Nanobody variants against the transcriptional regulator SlyA

The starting design is a nanobody of 116 residues that sits on a mostly helical surface of SlyA, a bacterial DNA-binding protein. Every structure and outcome here comes from computation, with the effect of each mutation inferred from a predicted complex and never measured.

Target sequence: MRTKINPDSFGFLISDIGRLSRGVFEREIEAAELPVTAAEARVLAHMARCGATRQHMLAESLGMTPMSLTGFLDRLEAAELIARTADPNDRRAKIASLTPRANDILSQIAQAGARVETIISEGLTPEQWQTFRATALTLRQNLSASRGATCKSEAAE

Starting nanobody: QVQLVESGGGLVQPGGRLRLSCAASGFDLSLFNVQWYRQSPGTERELVAAIMAGGGTTDYGDSVKGRFTISRDNAKTTVYLEMNSLKPEDTATYYCSASAFLFEYWGRGTQVTVSS

Structure prediction before any mutation:
Amino acid sequence: MRTKINPDSFGFLISDIGRLSRGVFEREIEAAELPVTAAEARVLAHMARCGATRQHMLAESLGMTPMSLTGFLDRLEAAELIARTADPNDRRAKIASLTPRANDILSQIAQAGARVETIISEGLTPEQWQTFRATALTLRQNLSASRGATCKSEAAE
Amino acid sequence: QVQLVESGGGLVQPGGRLRLSCAASGFDLSLFNVQWYRQSPGTERELVAAIMAGGGTTDYGDSVKGRFTISRDNAKTTVYLEMNSLKPEDTATYYCSASAFLFEYWGRGTQVTVSS
């Protein structure tokens, strides 16, 4: 008997949903014609999630190399959407944070996000959608107990 | 700044009716999934009703099924909660929320008081 890959296994479904939802998000951001690229919008949204954070932690949580992240942060700082300051306790570290100028762009990113959520949740009831979210939170909690968490690991324990 | 605004609360006798409205300043609410929650002092916030964007599928908490109706206006810019056959236990602050993929917005709430 030959072992066969299940294309609809949990592992593939989760990976596919993550990749596909990012693709939809990027297309919606591009269609909105904002003064940031889709990748920059993703970085800004992630920074809003994390708050002021060291650059290396931000790169790790975004799944980027430090060099790639630095390029994004340089452009966002030039646009005055973020600020970077040296960490007084670690001279090799910089802390990146959003500026108030980012608020308007984040609001526009949120409206693009509403379109994404509508696409993803097509055909679902509110109960099904909320049940999926509650389940996903439990899965993430289980995974965080065995590995590192997101950038704001457990403010809400 | 984007903000949700609830209106239509007030004092009403048992058996009465009210209609709450939820509108947004600064964005098009028709794109969003919208929920009504309520909370009495000393209790947890309770989901009352929800309406999905797009097709407009709805759902309700068990305690309000058959009495409350969530809907959107024709332009889908305003979301309503029609409350009929009100009971004293419906007394609460009612909040609307709008969810977007990475963000969630909340109104400041409107008070509904049901008492004789």
């Amino acid at each position: 008997m030959r072992t066969k890959i299940n294309p609809d296994s949990f592992g593939f479904l989760i990976s596919d949903i993550g990749r596909l939802s990012r693709g939809v998000f990027e297309r919606e951001i591009e269609a909105a014609e904002l003064p940031v690229t889709a990748a920059e919008a993703r970085v800004l949204a992630h920074m809003a999630r994390c708050g002021a954070t060291r650059q290396h932690m931000l790169a790790e949580s975004l799944g980027m190399t430090p060099m790639s992240l630095t390029g994004f942060l340089d452009r966002l700082e030039a646009a005055e959407l973020i600020a970077r300051t040296a960490d007084p306790n670690d001279r090799r570290a910089k802390i990146a944070s959003l500026t108030p100028r980012a608020n308007d762009i984040l609001s526009q990113i949120a409206q693009a996000g509403a379109r994404v959520e509508t696409i993803i949740s097509e055909g679902l009831t509110p109960e099904q959608w909320q049940t999926f979210r509650a389940t996903a939170l439990t899965l993430r909690q289980n995974l965080s107990a065995s590995r590192g968490a997101t950038c704001k690991s457990e403010a809400a324990e | 700044q984007v903000q949700l605004v609830e209106s239509g609360g007030g004092l009403v006798q048992p058996g009465g009716r009210l209609r709450l409205s939820c509108a947004a300043s600064g964005f098009d609410l028709s794109l969003f999934n919208v929920q009504w929650y309520r909370q009495s002092p000393g209790t947890e916030r309770e989901l009352v009703a929800a309406i999905m964007a797009g097709g407009g599928t709805t759902d309700y908490g068990d305690s309000v099924k058959g009495r409350f109706t969530i809907s959107r206006d024709n332009a889908k810019t305003t979301v309503y909660l029609e409350m009929n056959s009100l009971k004293p236990e419906d007394t609460a602050t009612y909040y609307c929320s709008a969810s977007a993929f990475l963000f969630e917005y909340w109104g400041r709430g409107t008070q509904v008081t049901v008492s004789s």

Residues are numbered sequentially along each chain, without an antibody numbering scheme, and every mutation is in the binder.

All three CDRs meet the target. In CDR1, F27, L31 and F32 lie along the helix carrying target Q111, A114 and R115, while N33 hydrogen-bonds to target E117. In CDR2, A50, M52, T57 and D59 gather around target P126, where a short loop leads into the next helix. In CDR3, F101 sits among target S21, F25, G113, V116 and I120, with L102 and F103 against neighbouring nonpolar surface. Each variant is built on the working design, the best found up to that point, and compared with it.

1. For the N33G, D59N and F103D variant, we'd expect binding to be far weaker than the starting design's. No reliable pose emerges. Binder N33 gives up the amide that bonds to target E117, and F103 trades a ring lying against target L106, I109 and A110 for a charge poorly suited to nonpolar surroundings. Either could outweigh any relief from removing the binder's D59 charge near target E127, but the effects cannot be separated.

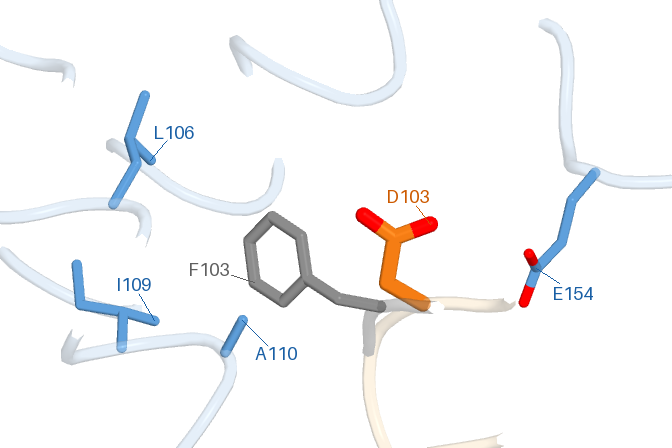
F103D beside target L106, I109, A110 and E154, with the old side chain in gray, the new one in orange and target residues in blue. Here and below, any dashes link polar atoms that lie close in one sampled model; the text follows the consensus of the predictions, so the two can differ.

2. F27L leaves the binder's predicted hold on the target about as it was. Leucine rests against target Q111 as phenylalanine does, so this contact does not seem to need a ring. Elsewhere, binder L31 loses its backbone hydrogen bond to target T118 and T57 leaves target T125, at no evident net cost. The working design keeps F27.

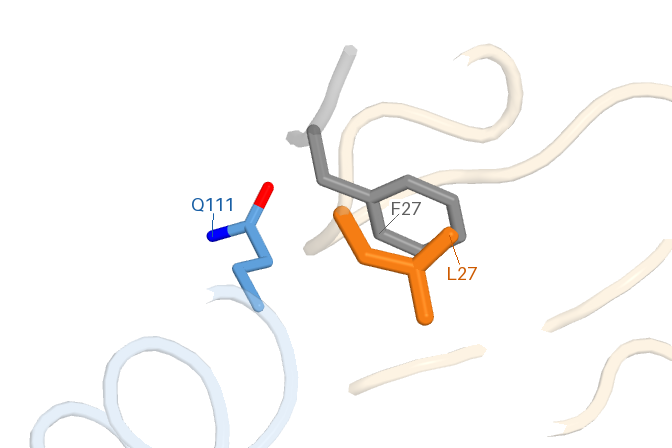
F27L beside target Q111.

3. With G26A, T57Y and D59E, the binder is predicted to bind less tightly, and its placement becomes uncertain. In the working design, G26 only grazes target Q111, T57 lies against target T125 and P126, and D59 sits near target E127. Tyrosine may be too bulky there, and glutamate preserves the like-charge pairing, but neither is tested alone. None of the three is kept.

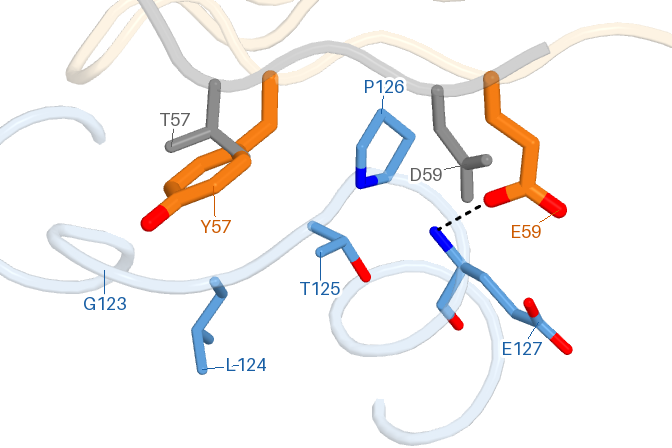
T57Y and D59E with target G123, L124, T125, P126 and E127.

4. The G26Q and M52Y pair seems to hurt predicted binding badly, leaving no dependable model of the complex. Binder M52 normally fits against target T125, P126 and W129, and a rigid tyrosine ring may be unable to follow that surface as flexible methionine does. Losing glycine's backbone freedom at binder position 26 could also contribute. The working design is unchanged.

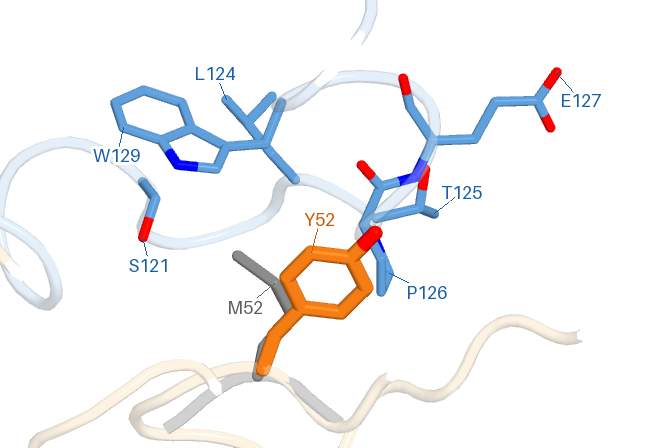
M52Y, with the variant laid onto the earlier design's pose, near target S121, L124, T125, P126, E127 and W129.

5. The F101W variant should, by prediction, bind about as well as the working design. Tryptophan keeps the contacts with target S21, G113, V116 and I120 and the backbone hydrogen bond to target E117, but loses target F25. The site apparently accommodates a larger ring without rewarding it, and F101 stays.

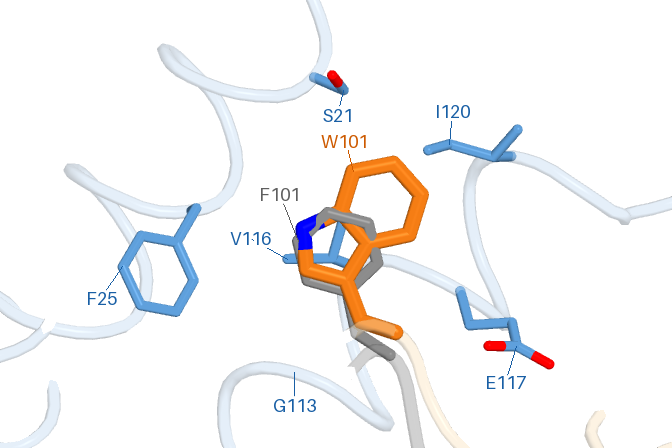
F101W among target S21, F25, G113, V116, E117 and I120.

6. Owing to D28Y and A100G, the modelled complex strengthens. Binder D28 only brushes target Q111, whereas Y28 lies against it and makes a backbone hydrogen bond to it. G100 gives up alanine's contact with target A114 and just reaches target E117. The interface also shifts: binder T57 exchanges contact with target T125 for a hydrogen bond to the backbone of target L124, while binder F32 and F101 lose target Q111 and G113, respectively. Better engagement of Q111 and a more flexible CDR3 are both plausible explanations. Both mutations enter the working design.

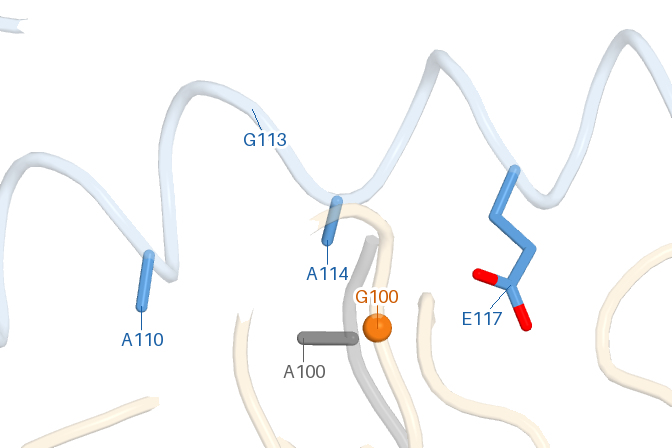
A100G with target A110, G113, A114 and E117.

7. For the F27I variant, we'd expect stronger binding than the working design's. Isoleucine keeps the contact with target Q111, and its neighbours gain: binder L31 now meets Q111, and F32 meets target A110 and Q111. Its branched shape may help CDR1 settle against the helix. Leucine gave no such benefit, though it was tried before Y28 and G100 were present. I27 is carried forward.

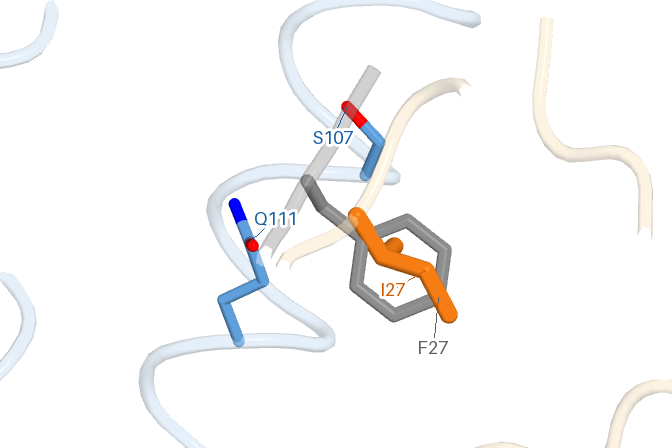
F27I beside target S107 and Q111.

8. G26D, F101K and L102I leave the predicted hold much looser, with no trustworthy pose. Lysine brings a charge to the largely nonpolar site that binder F101 fills, near target F25, V116 and I120. Isoleucine reshapes the binder's L102 contact with F25, and aspartate replaces a glycine at the edge of the interface. Burying the lysine is a plausible cost, though it is not isolated. All three are dropped.

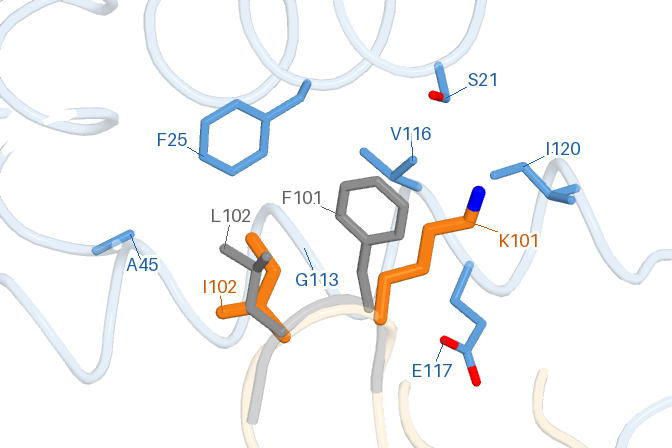
F101K and L102I, with the variant laid onto the earlier design's pose, near target S21, F25, A45, G113, V116, E117 and I120.

9. With G26F, A53R and L102G, the binder appears in the model to bind far less tightly, and it cannot be placed with confidence. L102G removes the side chain that covers target F25. The other mutations put large groups where small residues skim the target, binder G26 near S107 and Q111 and binder A53 near T118. Lost nonpolar contact and crowding could both matter, and nothing is kept.

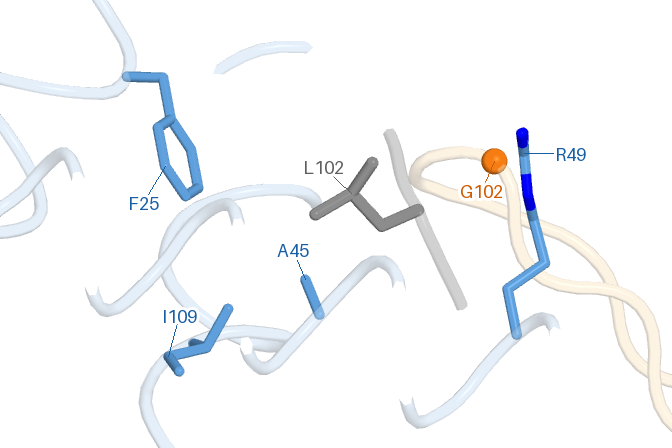
L102G with target F25, A45, R49 and I109.

10. The F101V change seems to hurt predicted binding severely, and the pose is no longer reliable. Here a single mutation is responsible. Valine is hydrophobic but too short to reproduce the ring's reach toward target S21, F25 and I120. It also branches right beside the backbone, which may disturb the binder's main-chain hydrogen bond to target E117. The working design retains F101.

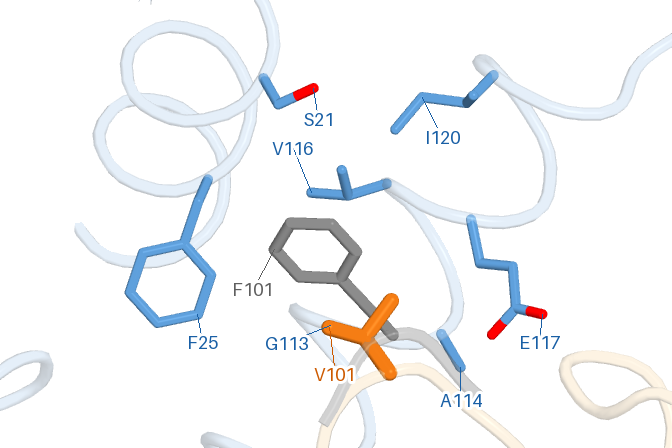
F101V among target S21, F25, G113, A114, V116, E117 and I120.

11. The A53L and T57V variant is predicted to bind less tightly than the working design. Binder L53 makes little more contact with target T118 than alanine does. V57 rests against target P126, but it has no hydroxyl, and threonine's hydrogen bond to the backbone of target L124 is gone. Binder M52 also loses target T125 and W129, and L31 loses target R115. A new salt bridge from binder E104 to target R133 apparently does not compensate, so neither mutation is kept.

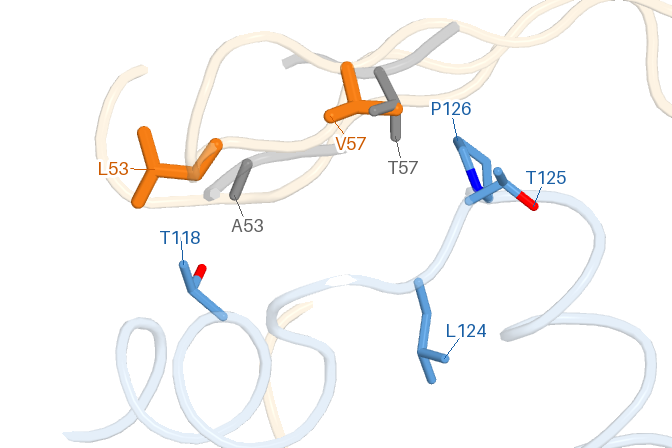
T57V and A53L with target T118, L124, T125 and P126.

12. Owing to A53G, G55R and F101L, the predicted complex strengthens. Binder G55 has no consistent partner, whereas R55 reaches target E122 and forms a salt bridge. G53 still only skims target T118, and binder T57 exchanges its bond to target L124 for contact with T125. L101 loses target S21, F25 and I120 but keeps G113, V116 and the backbone bond to E117. This suggests that the ring's full reach is dispensable, and that valine's branching may have mattered as well as its size. The arginine is an attractive explanation for the gain, but it is not tested alone. All three are carried forward.

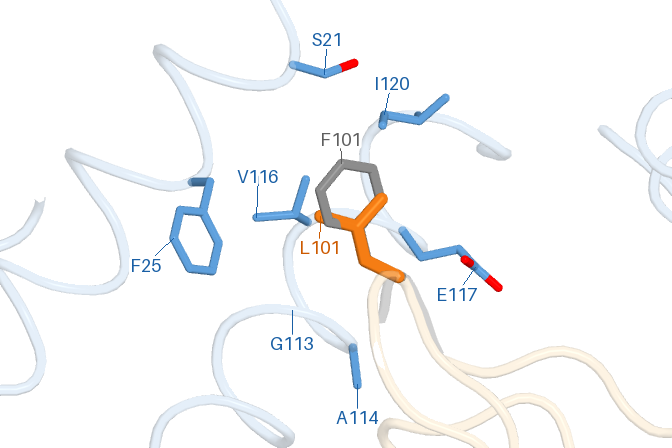
F101L among target S21, F25, G113, A114, V116, E117 and I120.

13. For the S99P, F103E and Y105A variant, we'd expect binding to be far weaker than the working design's. No credible pose is found. Binder F103 now lies against target A48 and A110, and Y105 against A110, so the variant strips both rings from that patch and adds a charge. Proline at binder position 99, near target E117, may also distort CDR3. The working design stands.

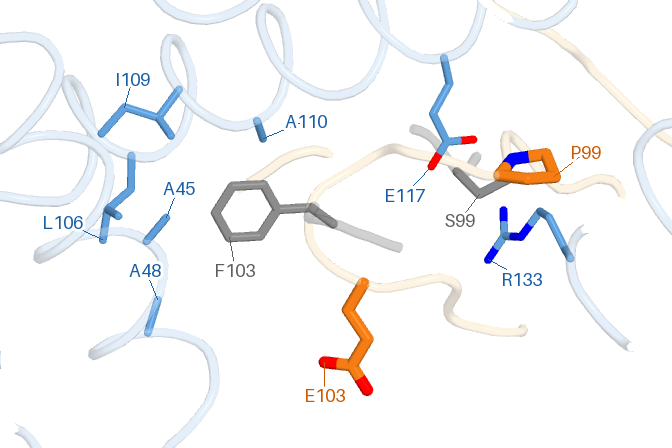
F103E and S99P with target A45, A48, L106, I109, A110, E117 and R133.

14. L31D and G56D leave the binder's computed hold tighter. Binder L31 lies against target Q111 and R115, both polar. Aspartate answers that chemistry with a hydrogen bond to Q111 and a salt bridge to R115, and also meets target A114, though the backbone bond to T118 goes. Binder D56 has no lasting target contact, but neighbouring R55 gains hydrogen bonds to the backbone of target S121 and L124. Binder Y28 also gains contact with Q111 as I27 draws back. The contacts point toward D31, although D56 may help indirectly, and both are kept.

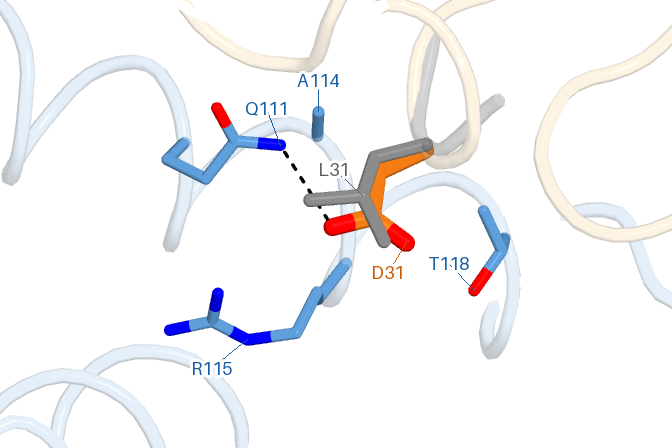
L31D with target Q111, A114, R115 and T118.

15. With I27F, G53A and T57N, the binder is predicted to bind far less tightly. Binder F27, like I27, only grazes target S107 and Q111. A53 meets target T118, D31 gains a backbone bond to T118, and N57 bonds to the backbone of target G123 and L124. Meanwhile, binder R55 loses its bonds to target S121 and L124, so asparagine may be displacing it from the loop. The contacts do not readily explain so large a drop. The variant is set aside.

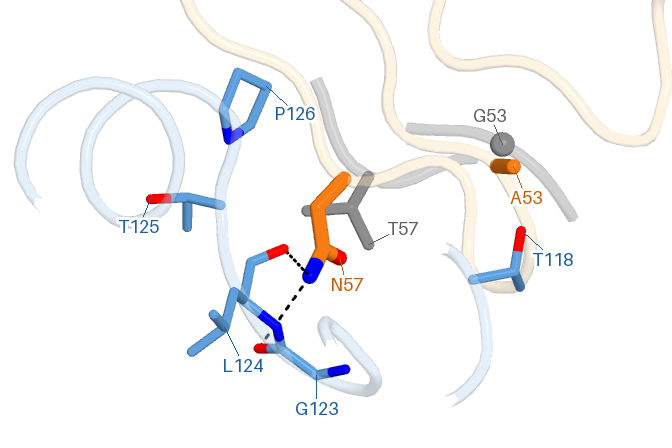
T57N and G53A with target T118, G123, L124, T125 and P126.

16. The F32Q, N33V and I51M combination seems to hurt modelled binding greatly. Binder F32 covers target A110, Q111 and A114, whereas glutamine makes only glancing contact. V33 cannot supply asparagine's hydrogen bond to target E117, and M51 remains as peripheral to target P126 as isoleucine. Binder D31 also loses its bonds to target Q111 and R115, and Y105 leaves target A110. Together these losses suggest that CDR1's contacts depend on one another. None of the mutations is kept.

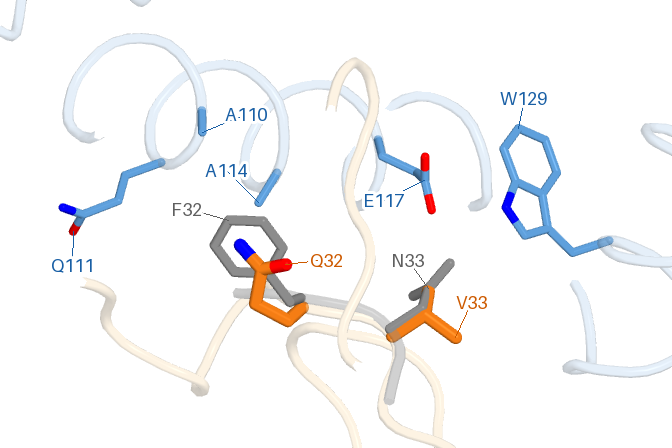
F32Q and N33V with target A110, Q111, A114, E117 and W129.

17. The Y28D, L101G and L102W variant should bind less tightly than the working design, according to the prediction. Binder D28 and G101 preserve the backbone bonds to target Q111 and E117, but lose the side-chain contacts with Q111, G113 and V116. W102 extends from target F25 to R42, A45 and I109, while binder F103 loses target A48. The broader tryptophan contact apparently cannot offset these losses. A pose survives with glycine at 101, again hinting that small size alone does not explain valine's result. The working design is unchanged.

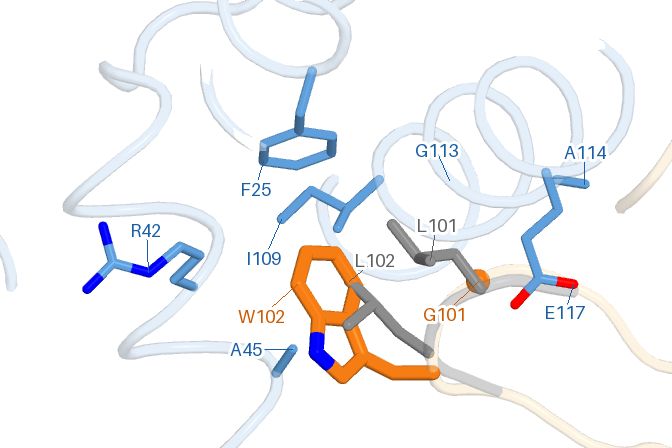
L101G and L102W with target F25, R42, A45, I109, G113, A114 and E117.

The best design overall is variant 14, carrying F27I, D28Y, L31D, A53G, G55R, G56D, A100G and F101L. Its interface is modelled with confidence, and its predicted binding is far stronger than the starting design's.

Final nanobody: QVQLVESGGGLVQPGGRLRLSCAASGIYLSDFNVQWYRQSPGTERELVAAIMGGRDTTDYGDSVKGRFTISRDNAKTTVYLEMNSLKPEDTATYYCSASGLLFEYWGRGTQVTVSS

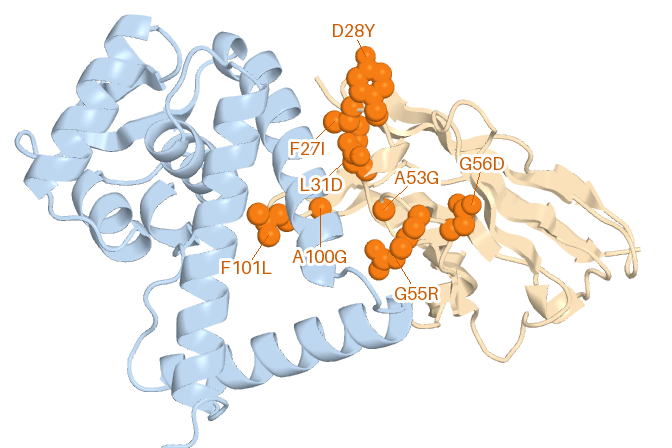
The whole final complex, with the target in pale blue, the binder in pale orange and the side chains that differ from the start as orange spheres.

The predictions favor a binder that covers the target helix from A110 to E117 with nonpolar side chains while pairing with its polar groups. In CDR1, that means Y28 against target Q111, an acidic D31 facing R115, F32 over A110 and A114, and N33 bonding to E117. Isoleucine is preferred at binder position 27, perhaps for how it seats the loop. In CDR3, they favor leucine or an aromatic residue at 101, against target G113 and V116 with its backbone bonded to E117, followed by nonpolar L102 on target F25 and the F103 and Y105 rings near target A110. In CDR2, they favor flexible M52 against target P126 and W129, with R55 and T57 engaging the target's S121 to T125 stretch.

The clearest thing to avoid is valine at binder position 101. The predictions also disfavor variants with charges at 101 or 103, replacements for G26 or T57, or large residues at 53. Those mutations were all tried alongside others, so they are cautions rather than individually established penalties.